# Fitting an antibody to the B5 domain of phenylalanine--tRNA ligase

How can an antibody grip a surface where greasy side chains lie among charged ones, and where helices flank a loop with backbone groups open to hydrogen bonding? This is the problem posed by the B5 domain of the phenylalanine--tRNA ligase beta subunit from Mycoplasmoides gallisepticum. All structures here are modelled, and all binding outcomes are predictions drawn from them rather than measurements.

Target: EYHQQVKVNYDKIRSLLGSMNYLPDAMIQKSLTDLGFLVEDDLVYVPSYRNDIYNWQDLVEELLKILNINLFQP

Starting antibody Fv: VH: EVQLVESGGGLVQPGRSLTLSCGASGFTLSKYTMHWVRQAPGKGLEWVSGIIPILDLPGYADSVKGRFIISRDNAKNSLYLHMRSLTAEDTALYYCAKDGGFYPLSDAPLEYWGQGTLVTVSS VL: QSVLTQPPSVSAAPGQKVAISCSGSTSNIGSYGVSWYQQFPGTAPKLLLYDNNKRPSGIPDRFSGSKSGTSATLGITGLQTGDEAVYFCSTPDKKDVQQLFGGGTKLTVL

Backbone model:
Amino acid sequence: EYHQQVKVNYDKIRSLLGSMNYLPDAMIQKSLTDLGFLVEDDLVYVPSYRNDIYNWQDLVEELLKILNINLFQP
Amino acid sequence: EVQLVESGGGLVQPGRSLTLSCGASGFTLSKYTMHWVRQAPGKGLEWVSGIIPILDLPGYADSVKGRFIISRDNAKNSLYLHMRSLTAEDTALYYCAKDGGFYPLSDAPLEYWGQGTLVTVSS
Amino acid sequence: QSVLTQPPSVSAAPGQKVAISCSGSTSNIGSYGVSWYQQFPGTAPKLLLYDNNKRPSGIPDRFSGSKSGTSATLGITGLQTGDEAVYFCSTPDKKDVQQLFGGGTKLTVL
Repeated sequence: EYHQQVKVNYDKIRSLLGSMNYLPDAMIQKSLTDLGFLVEDDLVYVPSYRNDIYNWQDLVEELLKILNINLFQP
Repeated sequence: EVQLVESGGGLVQPGRSLTLSCGASGFTLSKYTMHWVRQAPGKGLEWVSGIIPILDLPGYADSVKGRFIISRDNAKNSLYLHMRSLTAEDTALYYCAKDGGFYPLSDAPLEYWGQGTLVTVSS
Repeated sequence: QSVLTQPPSVSAAPGQKVAISCSGSTSNIGSYGVSWYQQFPGTAPKLLLYDNNKRPSGIPDRFSGSKSGTSATLGITGLQTGDEAVYFCSTPDKKDVQQLFGGGTKLTVL
């Protein structure tokens, strides 16, 4: 069950993840879906068991864990 | 020396399946985005499918979604295109191409191309 | 639909110059670098330019490129008969895993 929705901006997510700019929306969306979120376009629904996710920046922290920022080396 | 060698093309009937292979040498295939690009006789280039190393995230052209599956075998350093429900519109020379990018966030071009394998879909 | 548009053909005399355009949208050319490919009959495409204007080793500087907004241009000066080929522009799209190609421009050197 989902208790919150968070609106995201994929350009801002790419920007916060660093200088590597080619990260298609589909890859961000698949990463979030793999983490248990429901993704519909730019709306991300937070599972009720995730009490630590309130905003898009929390989602970026989760993305950093799964994407391992070292794999985006220049 | 980077080399890409496609194989598995041939004449097939409409509605049938075919698997194309691309053997890679001179680089580790799993570290780069890889692509299939096709060219129908007398026509331009049409991107068919690609696979990004992180998450093995595939992409497909609308014309092949649901019918084609891209995959790779890291132990064999090979890329595959599994094609189902073939139609005459799939007749083309199929190229395997290596993206120059080390990771999915690369603006790098398709640096290396194979010579292609011909698929003909005809009754 | 993200369709890269190129003129179907261009021509010019040896020694002259030509420009080949490629029009796209904000999600492709407007967001990413453009690459250009040269293809002679019966051969695989060959990378000519990348990241709008960078030349791989072995490509002479009479091949040049530029981008403005959602349009890119390949320029060729000092045309030679050996430049007769089809030229394709290409760029990714930021929404999905894909690599877009233009329809190709046939260059004839008269």

Numbering runs sequentially along each chain. At the start, heavy-chain I52, I54, L55 and L57 in CDR-H2 gather around target M27. Light-chain Y32 and P92 rest against target Y22, while light-chain K94 and K95 hydrogen-bond to the backbone of target D25 and A26. This is the first working design, and a variant replaces it only if predicted to bind better.

## Round 1

Is heavy-chain L105->I positive, negative or null for affinity?

Result: Null, by prediction, so it is not kept. This CDR-H3 leucine only grazes target M20 and N21, and isoleucine grazes just N21. Light-chain D96 and Q98 gain backbone hydrogen bonds to target Y22, without evident benefit.

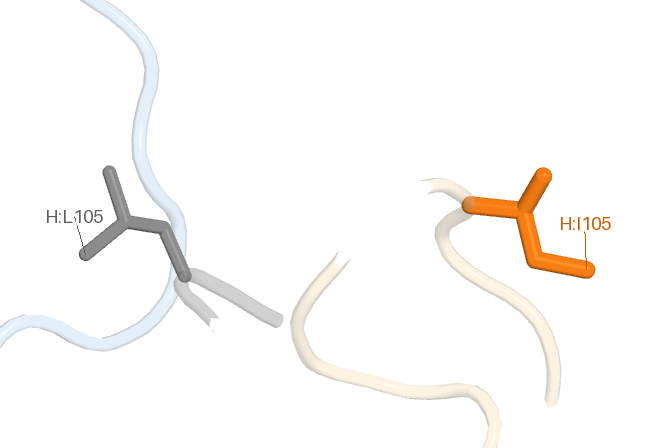
Heavy-chain L105->I, with the old side chain gray and the new one orange; target residues, blue in close-ups, are too distant to appear here. The close-ups each come from a single predicted structure, whose polar contacts are dashed; the discussion ignores those that don't recur across predictions.

## Round 2

Which better describes the variant with heavy-chain L105->R and light-chain Q98->K: a stronger binder than the working design, or a weaker one?

Result: A stronger binder, as modelled, and both substitutions are carried forward. Heavy-chain 105 shifts its faint contact from target M20 and N21 to Y22, and light-chain 98 still skims that tyrosine. Light-chain K95 gains a backbone hydrogen bond with target D25. The new cations may help the loops settle, but neither can be credited separately.

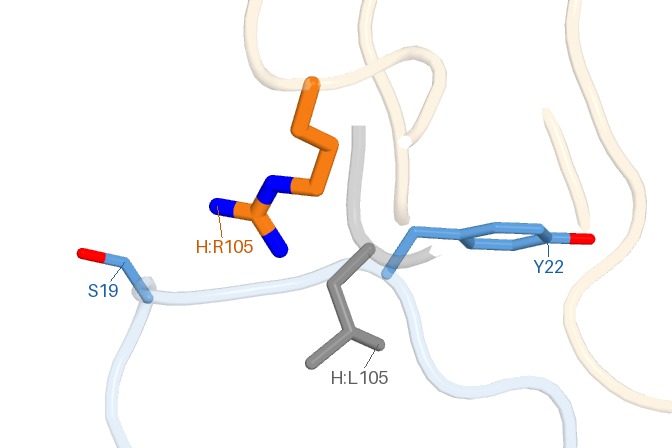
Heavy-chain L105->R with target S19 and Y22.

## Round 3

Claim: heavy-chain L57->V with Y103->F leaves binding about the same. True or false?

Result: False; predicted binding is worse, and the pair is dropped. Heavy-chain L57 lies against target M27 and K30, and heavy-chain Y103 against target M27 and L71. The variant cannot be placed reliably, so its contacts are unknown. Valine's shorter reach or the missing hydroxyl could be responsible.

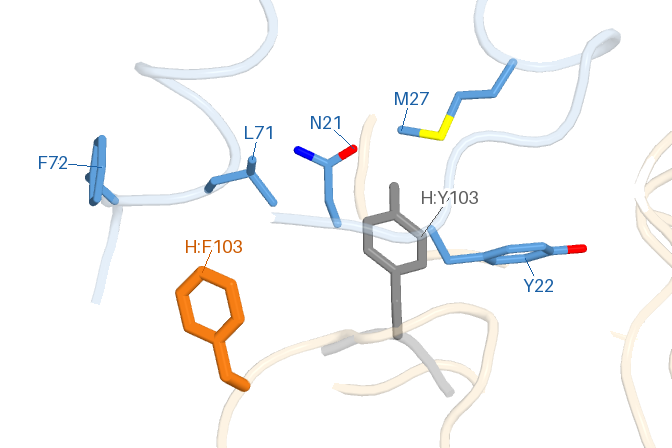
Heavy-chain Y103->F, laid onto the earlier pose, with target N21, Y22, M27, L71 and F72.

## Round 4

Are light-chain Y32->S and D93->N together positive, negative or null for affinity?

Result: Strongly negative in the prediction, with no dependable binding geometry. Light-chain Y32 in CDR-L1 presses against target Y22, and light-chain D93 in CDR-L3 brushes target Y22 and P24. Serine cannot replace an aromatic ring's surface, though either substitution might cause the loss.

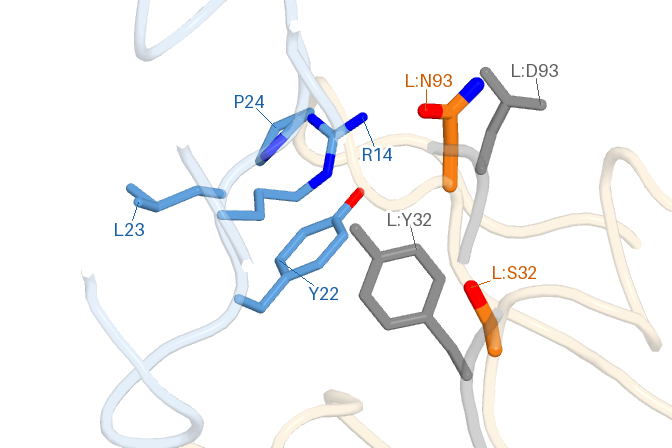
Light-chain Y32->S and D93->N, laid onto the earlier pose, with target R14, Y22, L23 and P24.

## Round 5

Does heavy-chain Y103->S with light-chain P92->Y make a stronger binder or a weaker one?

Result: A much weaker one, as computed, and its placement is uncertain. Serine removes the ring that meets target M27 and L71, while tyrosine replaces a compact, rigid proline against target Y22. Lost packing and crowding are both plausible causes.

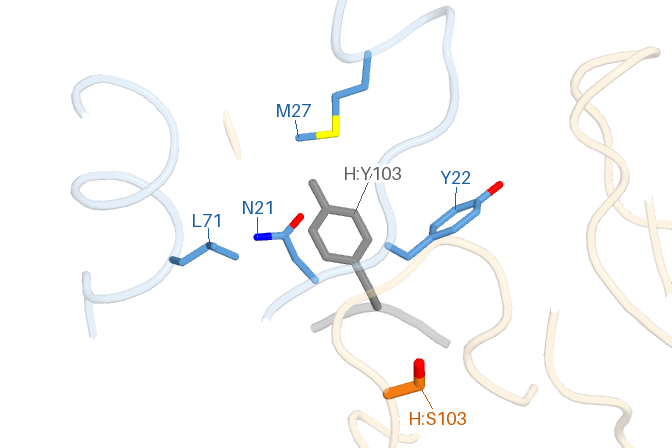
Heavy-chain Y103->S, laid onto the earlier pose, with target N21, Y22, M27 and L71.

## Round 6

Claim: the light-chain D93->M variant and the working design bind about equally. True or false?

Result: False; the variant is predicted to bind far worse and finds no convincing fit. The aspartate's slight contact with target Y22 and P24 does not explain so large a loss. Its carboxylate may instead help organize CDR-L3.

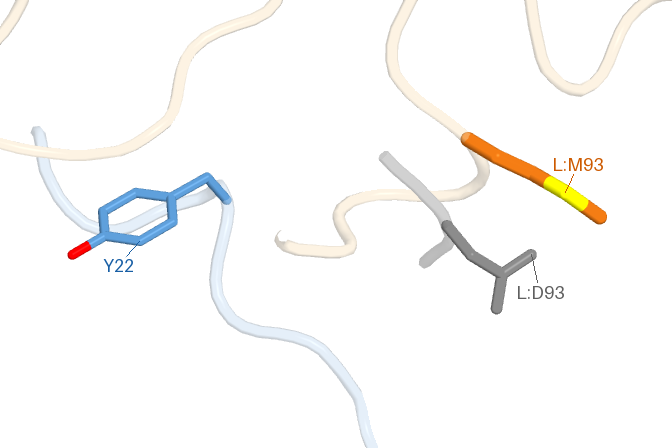
Light-chain D93->M with target Y22.

## Round 7

How does heavy-chain I54->R with light-chain D96->S rate for affinity: positive, negative or null?

Result: Most likely negative, by a wide predicted margin, and no clear pose emerges. In the working design, heavy-chain I54 sits against target N70, while light-chain D96 grazes target Y22, P24 and A26. A long cation may fit poorly beside the helix, but the lost aspartate could also matter.

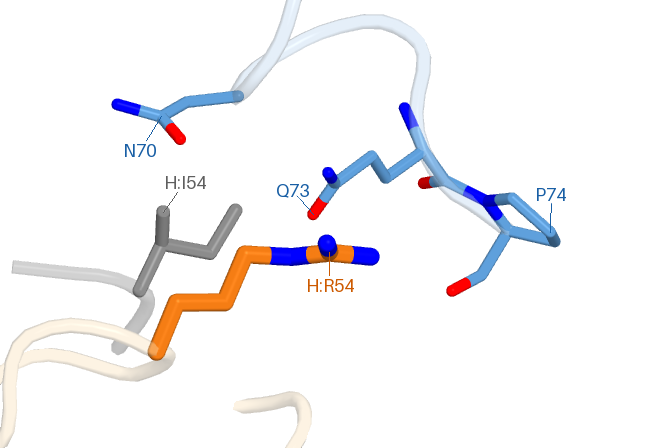
Heavy-chain I54->R, laid onto the earlier pose, with target N70, Q73 and P74.

## Round 8

Is the light-chain D93->G variant a stronger binder than the working design, or a weaker one?

Result: A far weaker one, by prediction, with no trustworthy pose. Removing the side chain near target Y22 and P24 is costly, just as methionine is, so excess bulk cannot be the whole explanation. Glycine may also loosen the loop.

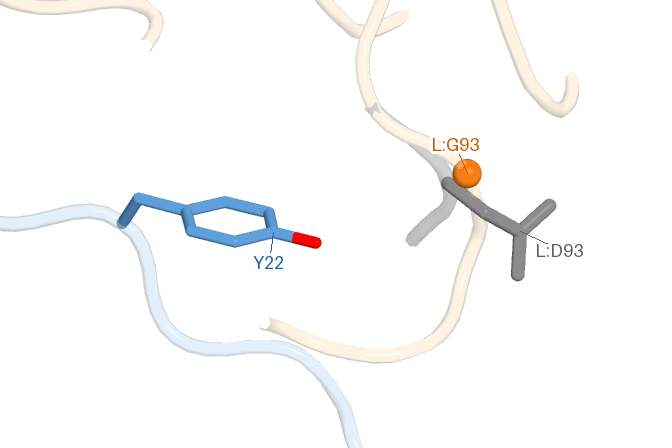
Light-chain D93->G, laid onto the earlier pose, with target Y22.

## Round 9

Claim: heavy-chain R105->I with light-chain D96->E leaves binding about the same. True or false?

Result: True, as modelled, so the working design stands. Isoleucine lightly touches target M20, N21 and Y22, where arginine grazes only Y22. Light-chain 96 goes from glancing contacts to a backbone hydrogen bond with target Y22. The two effects may be small, or they may cancel.

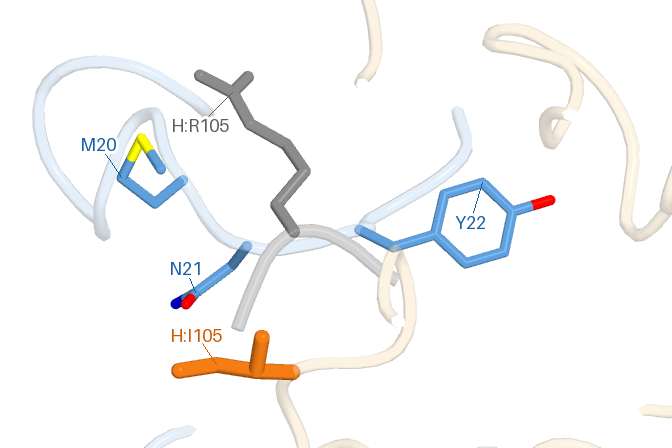
Heavy-chain R105->I with target M20, N21 and Y22.

## Round 10

Are light-chain D93->S and K94->H together positive, negative or null for affinity?

Result: Sharply negative in the model, which cannot place the variant with confidence. Light-chain K94 forms a salt bridge with target D11, lies against target R14 despite their like charges, and bonds backbone to backbone with target D25. Histidine, shorter and mostly neutral, probably cannot keep the salt bridge. The sensitive aspartate near target Y22 is also gone, so the cause is ambiguous.

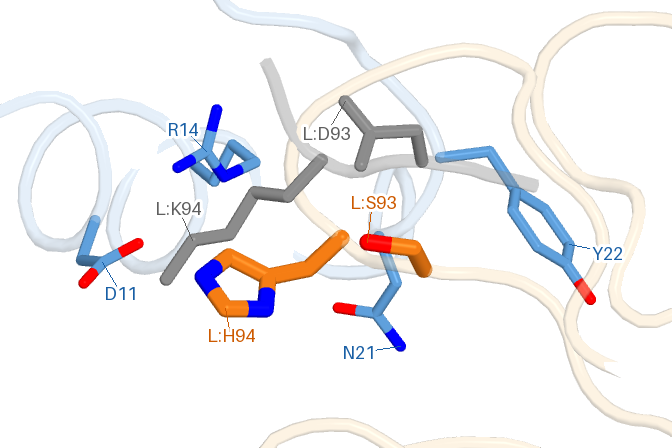
Light-chain K94->H and D93->S with target D11, R14, N21 and Y22.

## Round 11

Does light-chain D93->N alone make a stronger binder or a weaker one?

Result: A much weaker one is predicted, without a settled pose. Asparagine nearly preserves the shape of the aspartate beside target Y22 and P24, which suggests that the charge matters. This substitution suffices for a loss like that of round 4, leaving the effect of light-chain Y32->S unknown.

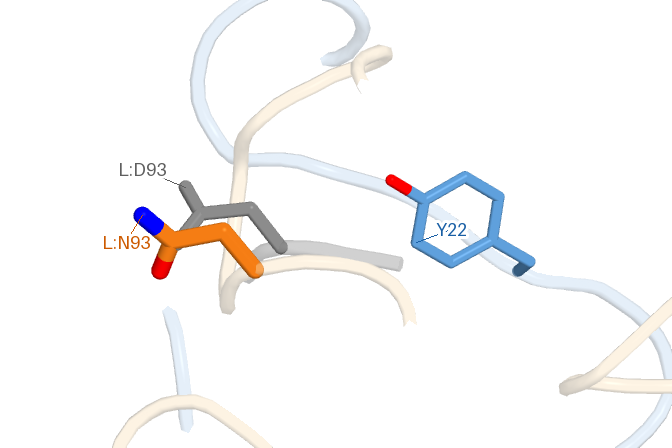
Light-chain D93->N, laid onto the earlier pose, with target Y22.

## Round 12

Claim: the heavy-chain I54->P variant and the working design bind about equally. True or false?

Result: False; the variant is expected to bind better and becomes the working design. Packing at this position moves from polar target N70 to nonpolar L67, a natural partner for the proline ring. Proline may also stiffen CDR-H2. The gain comes even though heavy-chain Y103 loses its packing against target L71.

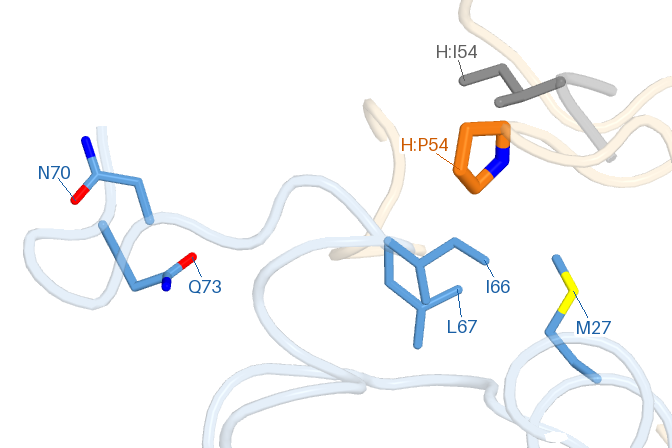
Heavy-chain I54->P with target M27, I66, L67, N70 and Q73.

## Round 13

How does heavy-chain R105->L with light-chain K94->S rate for affinity: positive, negative or null?

Result: Heavily negative, as computed, with no reliable fit. The arginine only skims target S19 and N21, and the starting design accommodates leucine there. Suspicion therefore falls on losing the lysine's salt bridge to target D11, although that substitution is not tested alone.

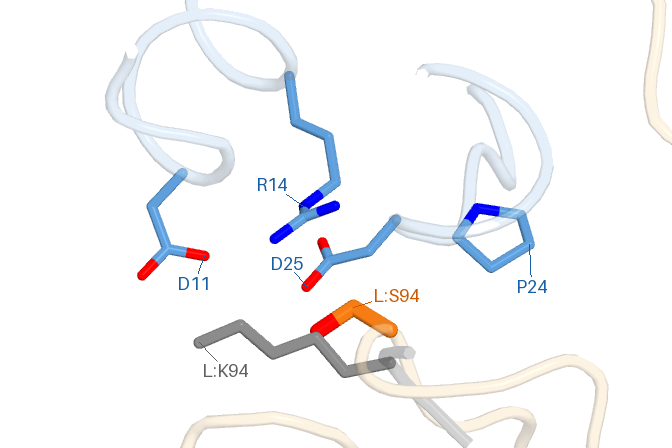
Light-chain K94->S with target D11, R14, P24 and D25.

## Round 14

Which better describes the light-chain D93->Y variant: a stronger binder or a weaker one?

Result: A far weaker one in the prediction, and its position is unresolved. In the current working design, the backbone of light-chain D93 hydrogen-bonds to target Y22. A large, neutral ring may disturb the loop shape that presents this backbone.

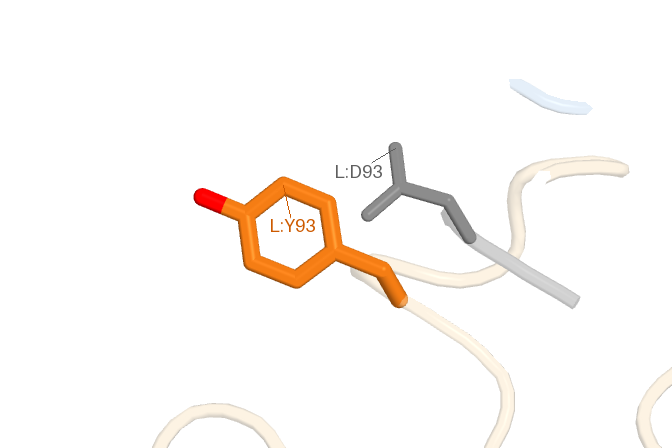
Light-chain D93->Y, with no target residue near enough to draw.

## Round 15

Claim: heavy-chain D107->G with light-chain D96->E leaves binding about the same. True or false?

Result: False; predicted binding is far better, and both substitutions enter the working design. Where heavy-chain D107 scarcely meets target N21, glycine makes a backbone-to-backbone hydrogen bond with it. Heavy-chain D99 also gains a hydrogen bond to target N21, and heavy-chain P104 settles against target G18. Light-chain 96 bonds through its backbone to target Y22 both before and after. Glycine's small size and flexibility plausibly let CDR-H3 approach the target loop, though the glutamate may contribute.

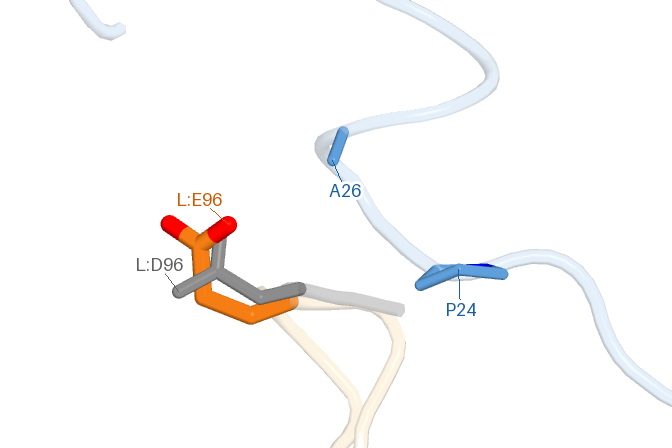
Light-chain D96->E with target P24 and A26.

## Round 16

Are heavy-chain P109->Y and light-chain D93->S together positive, negative or null for affinity?

Result: Strongly negative, by prediction. Neither residue at heavy-chain 109 touches the target consistently, and serine keeps the backbone bond to target Y22. However, heavy-chain D99 loses target N21 and heavy-chain P104 loses target G18. New packing of heavy-chain R105 and S106 against target M20 and Y22, respectively, apparently does not compensate.

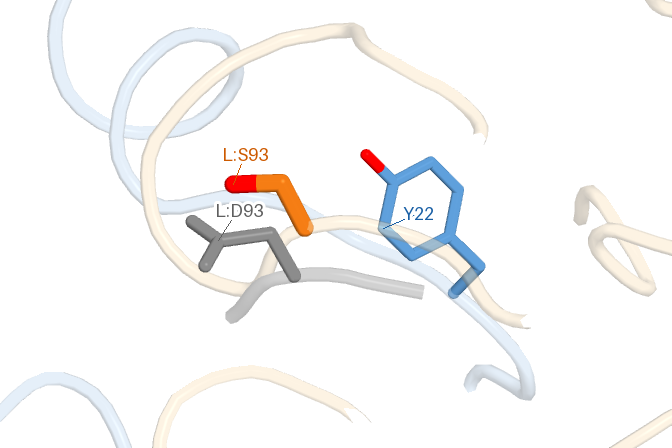
Light-chain D93->S with target Y22.

## Round 17

Does light-chain D93->S alone make a stronger binder or a weaker one?

Result: A weaker one, as modelled, so the working design stands. The backbone bond to target Y22 survives, yet the same heavy-chain contacts with target N21 and G18 disappear. The aspartate may thus support CDR-H3 indirectly. The loss is milder than in round 16, suggesting that heavy-chain P109->Y adds a cost there.

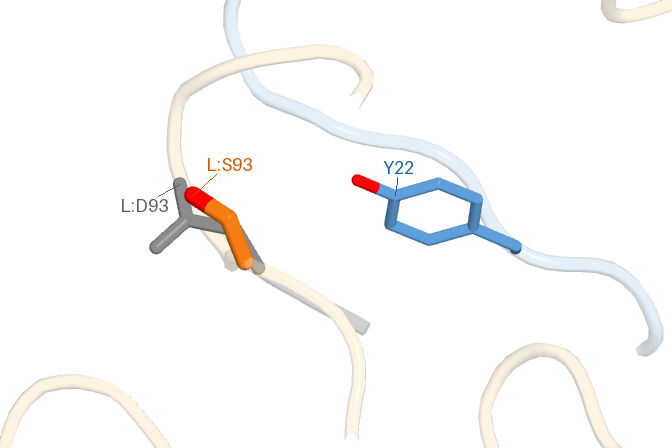
Light-chain D93->S beside target Y22.

## What this target wants from a binder

The best design is that of round 15, carrying heavy-chain I54->P, L105->R and D107->G with light-chain D96->E and Q98->K. It is predicted to bind far better than the start, and its interface is modelled with moderate confidence.

Final design: VH: EVQLVESGGGLVQPGRSLTLSCGASGFTLSKYTMHWVRQAPGKGLEWVSGIIPPLDLPGYADSVKGRFIISRDNAKNSLYLHMRSLTAEDTALYYCAKDGGFYPRSGAPLEYWGQGTLVTVSS VL: QSVLTQPPSVSAAPGQKVAISCSGSTSNIGSYGVSWYQQFPGTAPKLLLYDNNKRPSGIPDRFSGSKSGTSATLGITGLQTGDEAVYFCSTPDKKEVKQLFGGGTKLTVL

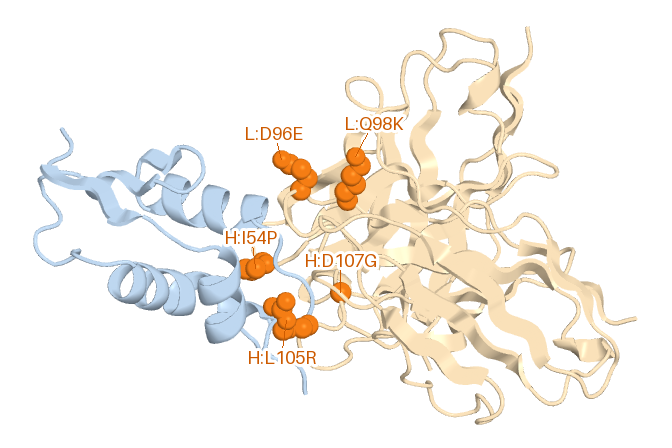
The final complex, with the target pale blue, the binder pale orange and side chains that differ from the start as orange spheres.

The predictions favor nonpolar CDR-H2 side chains against the helices: heavy-chain I52, L55 and L57 around target M27, and proline at heavy-chain 54 against target L67.

Along the target loop, they favor close backbone contact. Heavy-chain R105, S106 and a small, flexible G107 bond to the backbone of target M20 and N21, supported by heavy-chain D99 and P104. The side chain at heavy-chain 105 appears fairly tolerant. Target Y22 is surrounded by heavy-chain I52 and A108 and the rings of light-chain Y32 and P92, and it bonds to the backbone of light-chain D93, E96 and K98.

In CDR-L3, the predictions favor lysine at light-chain 94, opposite target D11, and most clearly aspartate at light-chain 93, where every replacement tried fares worse despite modest direct contact. They also disfavor the pairs that shrink packing side chains or swap a loop proline for tyrosine, and the pair that puts arginine at heavy-chain 54, although blame within a pair is less certain.